User: What surface does this minibinder cover on its target, 3-dehydroquinate dehydratase from Dictyoglomus turgidum?

Target: MIKVLVLHGPNLNLLGVREPNIYGRVDFQTLNNLILQKAKEREIEVEIKQSNFEGQLIDWIQEYRDWADAIIINPGALTHYSYSLRDALLAFGKPVIEVHISNIYKREEFRHHSVIAPVALGQISGFGVNSYLLALEAIFLYFNK

Starting binder: GLRRLRALLKLAKVLFYDAEEAIKEVLGEEYLNGPDSSVAMEVEPTEDDDSLIMTITFFDKDGERGRIRIRVTPEDEQ

A model of the two together, with the target as the first chain:
Amino acid sequence: MIKVLVLHGPNLNLLGVREPNIYGRVDFQTLNNLILQKAKEREIEVEIKQSNFEGQLIDWIQEYRDWADAIIINPGALTHYSYSLRDALLAFGKPVIEVHISNIYKREEFRHHSVIAPVALGQISGFGVNSYLLALEAIFLYFNK
Amino acid sequence: GLRRLRALLKLAKVLFYDAEEAIKEVLGEEYLNGPDSSVAMEVEPTEDDDSLIMTITFFDKDGERGRIRIRVTPEDEQ
């Protein structure tokens, strides 16, 4: 059974509360229920964690290093400048998929750059909750080739 | 070199067997075939190794909807 650590970075717990024109109307609980449902359909075991703290995300990456076959991470704004998070994901040494609910390439110029993308297998941006579901499908296909 | 050629061959498999299937399954066929939809694809080499980066960009009448970026490495079958 494929085991995936799903990490939500800063402010993702506010999904459905703020800026529906950017993030849609799906709330954080609904997002996580959809992730669990898709994972069940693909016989993927998931652990879902959220933190506003960079160090906590890093600690979970280290803690789950032996358990997880892959990581799906929405780093929030950390994607643009956190070399510490990048180094933790590189040290994980297994597939990482970076996801974003909004299309970061249609927003401010500084959001067009990701320091996570170079150490990730893929990046999926702008499909709402489906960015996570695409990541799960990609992981399923990656391991079942 | 040969490693770039192997990455290109693997990229074709990813595109036609994995990416199209995942897009249809999760997003729906209208992202590929809708009347106001279009798709652009770019492939570029990485500077640091023999990997290729494939970027699939989805558009509708209001502009760019989203992107999928995939890193394709010639020895990922290990």

Advisor: It covers an exposed strand around the target's Gln123 to Ser125, the loop bearing Phe127, and a neighboring helix that includes Leu134. The binder's third strand pairs with that strand, while its first helix lies against the target's helix. Every structure and binding effect described here is computed, not measured.

User: The first step mutates the binder's Lys10 to Phe in the first helix and Asp62 to Glu in a loop. What happens?

Advisor: The pair ranks worse than the start, which remains the parent sequence. Position 10 has no steady target contact either way. Asp62 only grazes the target's Lys106, while Glu62 gains a backbone hydrogen bond to it, so the contacts don't explain the decline.

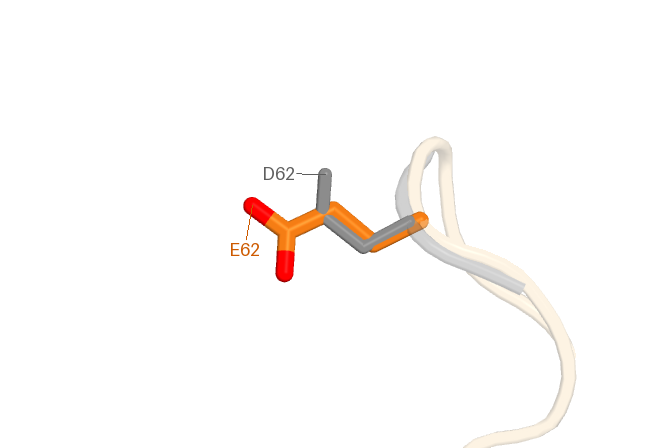
Asp62 to Glu, with old side chains gray, new ones orange and target residues blue throughout, though none is near enough to draw here. In every panel, a dashed line is a polar contact in that particular model; some don't hold up in repeat predictions, and the text doesn't count them.

User: What about Val26 to Phe in the first helix, with Gly66 to Glu in the third strand?

Advisor: Predicted affinity is far lower, and no reliable pose emerges. Val26 nestles against the target's Asn130, Leu133, Leu134 and Glu137, and Gly66 skims its Phe127 loop. Either larger side chain could crowd the interface.

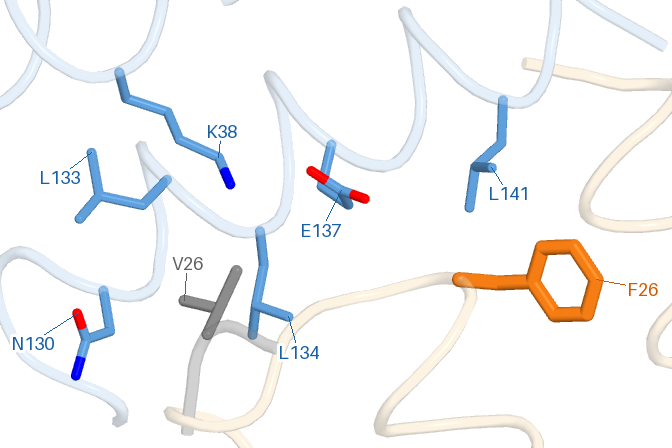
Val26 to Phe, overlaid on the earlier pose, near target Asn130, Leu133, Leu134 and Glu137.

User: And Ser51 to Ala, in a loop?

Advisor: The ranking is essentially unchanged, so the parent stays. Neither residue touches the target steadily, although some contacts shift elsewhere.

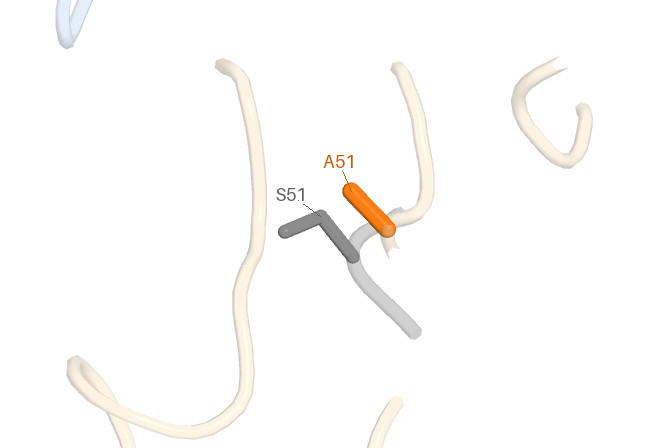
Ser51 to Ala, with no target residue close enough to show.

User: How does Leu27 to Ala in the first helix fare with Glu64 to Tyr in a loop?

Advisor: The calculation strongly disfavors them and cannot place the binder with confidence. Leu27 rests on the target's Phe127, Asn130 and Leu134, and Glu64 hydrogen-bonds to its Asn103. Losing either the hydrophobic cover or the polar contact might be responsible.

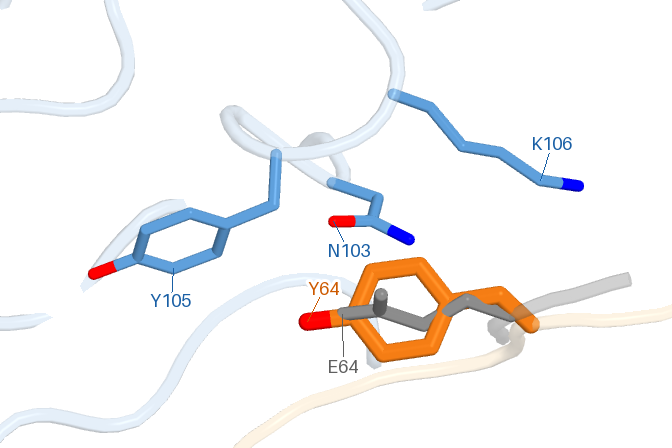
Glu64 to Tyr, near target Asn103, Tyr105 and Lys106.

User: Suppose Ile23 to Lys, in the first helix, comes with Glu64 to Arg?

Advisor: That ranks far worse, with no dependable pose. Ile23 brushes the target's Leu134, an unwelcoming neighbor for a charge, while Arg64 reverses the charge beside its Asn103 and Lys106. The effects cannot be separated.

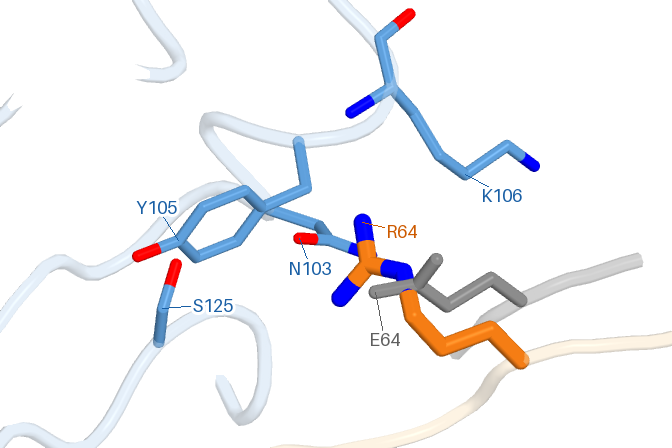
Ile23 to Lys is paired with the mutation shown, Glu64 to Arg, overlaid on the earlier pose near target Asn103 and Lys106.

User: What does Ile23 to Val do alone?

Advisor: Predicted affinity decreases. Valine still just reaches the target's Leu134, and the binder's Arg71 stops packing against target Leu121. The missing methyl group may loosen the fit, but the contacts offer little explanation.

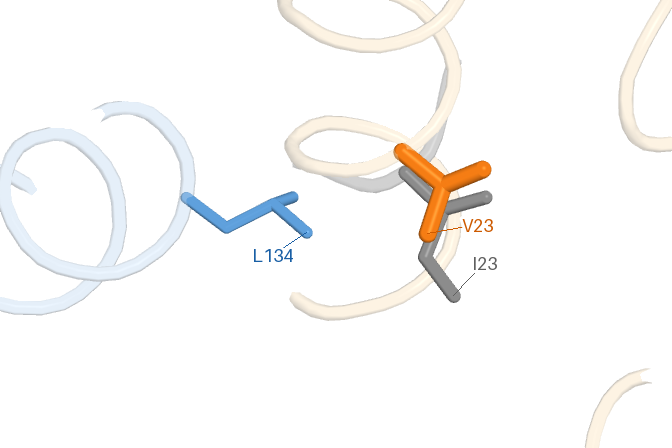
Ile23 to Val, beside target Leu134.

User: And Glu25 to Lys with Leu27 to Gln, both in the first helix?

Advisor: This step ranks worse. Glu25 forms salt bridges with the target's Lys38 and Arg42, whereas lysine pairs with its Glu137 but faces the like charge of Arg42. Gln27 keeps the contact with target Phe127 and hydrogen-bonds to Asn130, yet loses Leu134. Either trade could be costly.

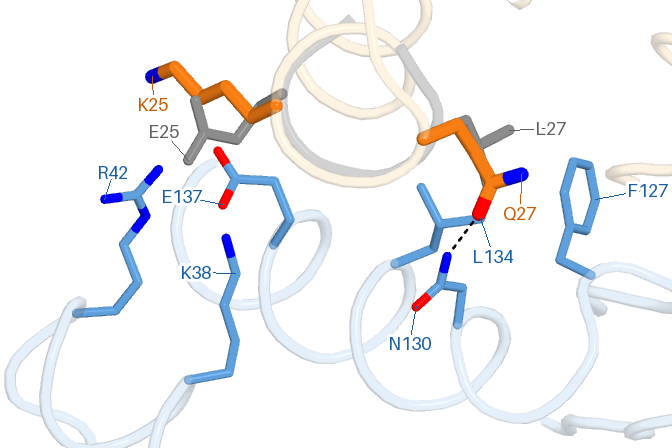
Leu27 to Gln and Glu25 to Lys, near target Lys38, Arg42, Phe127, Asn130, Leu134 and Glu137.

User: What comes of Arg67 to Lys, in the third strand?

Advisor: The calculation disfavors it. Both residues lie against the target's Tyr105 and pair through the backbone with its Ser125. Arginine's flat guanidinium group may suit the aromatic ring better, though the contacts show no difference.

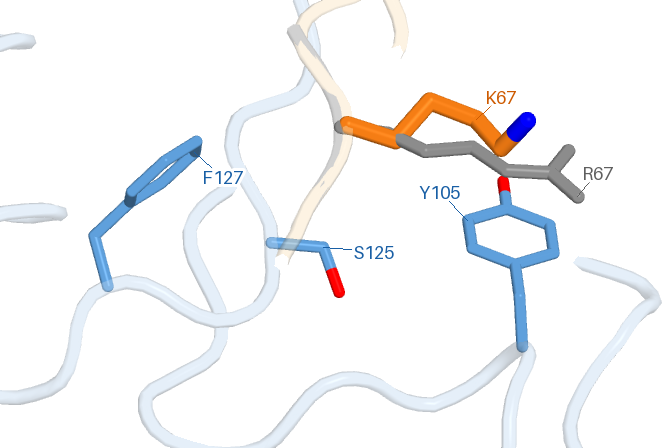
Arg67 to Lys, near target Tyr105, Ser125 and Phe127.

User: How about Val26 to Ile, together with Gly66 to Ala and Ile70 to Arg in the third strand?

Advisor: Predicted affinity increases, and this becomes the parent sequence. Ile26 keeps the target's Asn130, Leu133 and Leu134, though not Glu137. Ala66 settles onto target Gly126 and Phe127, and Arg70 onto Leu121, where their predecessors made only glancing contact. The binder's Ile23 now reaches target Phe127 too. Snugger packing is a plausible cause, but no single mutation can take the credit.

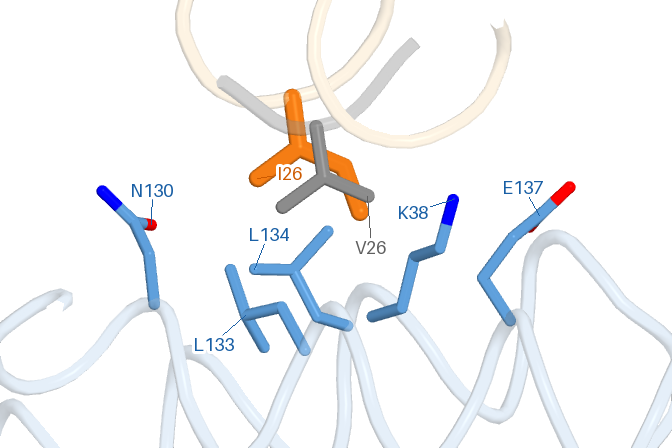
Val26 to Ile, near target Asn130, Leu133, Leu134 and Glu137.

User: On that parent, what about Glu75 to Asp, in the loop near the binder's end?

Advisor: It ranks far worse, leaving the pose uncertain. Glu75 has a backbone hydrogen bond with the target's Lys145. Aspartate keeps the charge but has less reach, which may matter, though that contact hardly explains so large a drop.

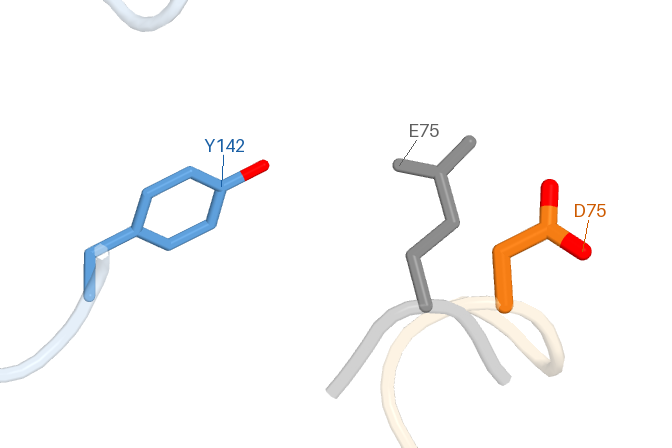
Glu75 to Asp, near target Tyr142.

User: And Ile26 to Met?

Advisor: Predicted affinity falls sharply, and no convincing pose remains. Considering valine, isoleucine, phenylalanine and methionine together, the site against the target's Leu133 and Leu134 seems to prefer a compact, beta-branched side chain.

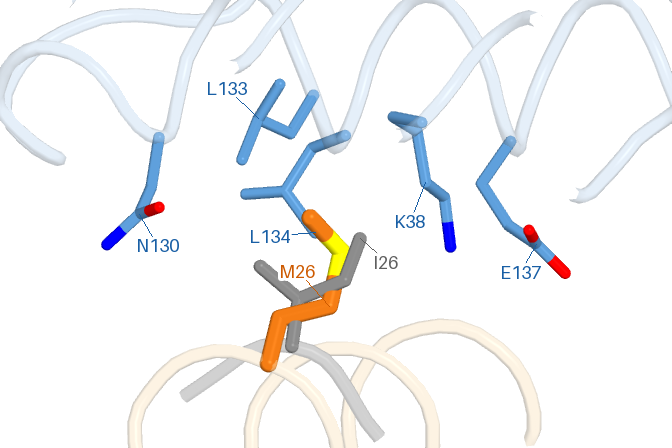
Ile26 to Met, overlaid in view of target Asn130, Leu133 and Leu134.

User: What happens with Phe59 to Arg, in the second strand?

Advisor: The calculation favors it, so Arg59 joins the parent sequence. Neither side chain has a steady target contact, which leaves the gain unexplained at the interface.

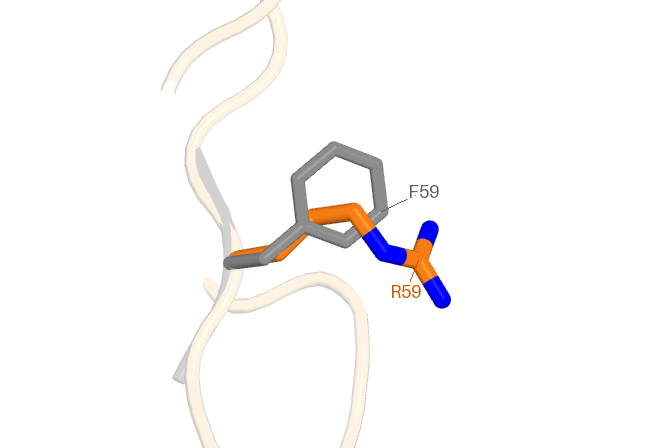
Phe59 to Arg, with no target residue near enough to draw.

User: What about Phe16 to Tyr and Lys24 to Leu in the first helix, plus Arg71 to Phe in the third strand?

Advisor: Together they rank worse. Positions 16 and 24 stay clear of steady target contact. Phe71 preserves backbone pairing with the target's Leu121, but replaces arginine's hydrogen bond to the backbone of target Pro118 with packing. That may cost something, although it isn't isolated.

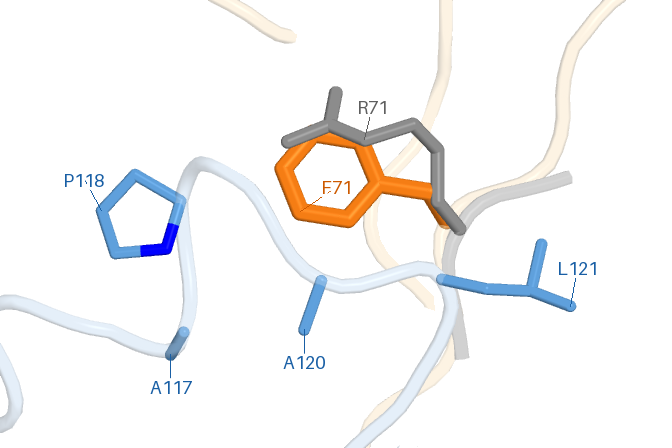
Arg71 to Phe, near target Ala117, Pro118, Ala120 and Leu121.

User: And Tyr31 to Ile in the second helix, with Glu75 to Gln?

Advisor: Predicted affinity is much lower. Ile31 still meets the target's Phe127, but without an aromatic ring, and the binder's Ile23 loses touch with it. Gln75 gives up the bond to target Lys145. Position 75 may need both glutamate's length and its charge, though either mutation could be to blame.

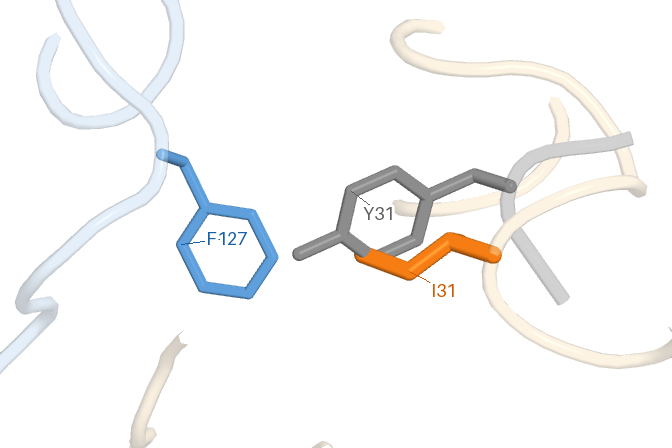
Tyr31 to Ile, beside target Phe127.

User: How does Ile68 to Asn fare, in the third strand?

Advisor: It is heavily disfavored by the calculation, with no trustworthy pose. Ile68 sits against the target's Ile124 and Phe127. A polar amide probably suits that greasy patch poorly, and asparagine is also less inclined to form strands.

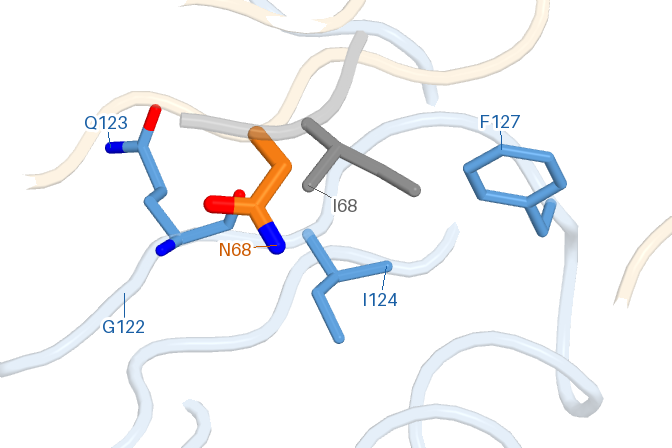
Ile68 to Asn, overlaid on the earlier pose, near target Ile124 and Phe127.

User: What about Ala19 to Tyr with Ile23 to Val, both in the first helix?

Advisor: The pair ranks better and is carried forward. Tyr19 reaches the target's Ala138, where alanine had no steady contact, and Val23 touches both its Phe127 and Leu134. The binder's Asp18 loses target Leu141, and Glu25 loses its bridge to target Lys38. Val23 alone was disfavored earlier, which points toward Tyr19, but the parent was different then.

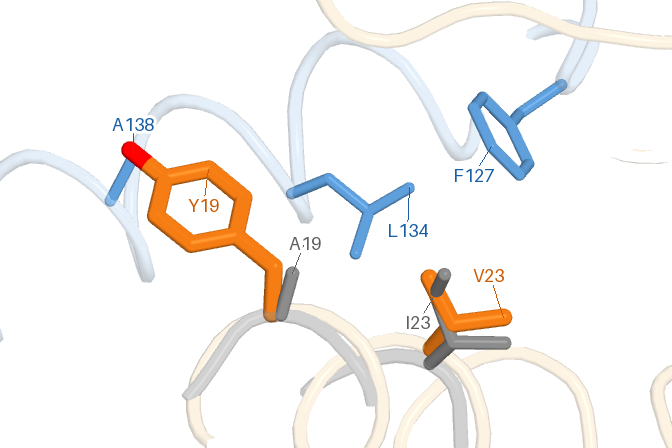
Ile23 to Val and Ala19 to Tyr, near target Phe127, Leu134 and Ala138.

User: Which design is best overall?

Advisor: That last one, which ranks far better than the start and has a confidently predicted interface. It carries Tyr19, Val23, Ile26, Arg59, Ala66 and Arg70.

Final binder: GLRRLRALLKLAKVLFYDYEEAVKEILGEEYLNGPDSSVAMEVEPTEDDDSLIMTITFRDKDGERARIRRRVTPEDEQ

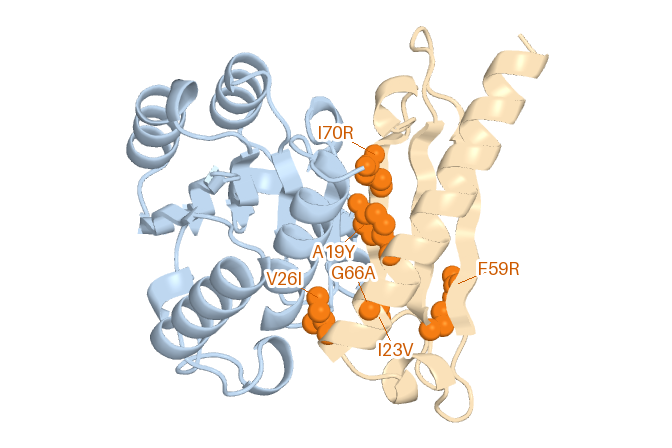
The final complex, with the target pale blue, the binder pale orange and side chains that differ from the start as orange spheres.

User: So what does this target want from a binder?

Advisor: The predictions favor a strand, binder positions 67 to 71, paired with the target's Leu121, Gln123 and Ser125, alongside hydrophobic cover for its Phe127. The binder's Val23, Leu27, Tyr31, Phe58, Ala66 and Ile68 supply that cover. Along the target's helix, they favor a compact, branched residue at binder position 26 against Leu133 and Leu134, and probably tyrosine at 19 against Ala138.

At the edges, they favor binder Arg67 over target Tyr105 and binder Glu75 near target Tyr142 and Lys145. Evidence for keeping the binder's Glu25, Glu64 and Arg71 is weaker, since those never change alone.

The predictions argue against a polar residue at binder position 68, methionine at 26 and, less certainly, bulk at 66 or charge at 23. Even conservative swaps, such as Arg67 to Lys or Glu75 to Asp, can lower predicted affinity.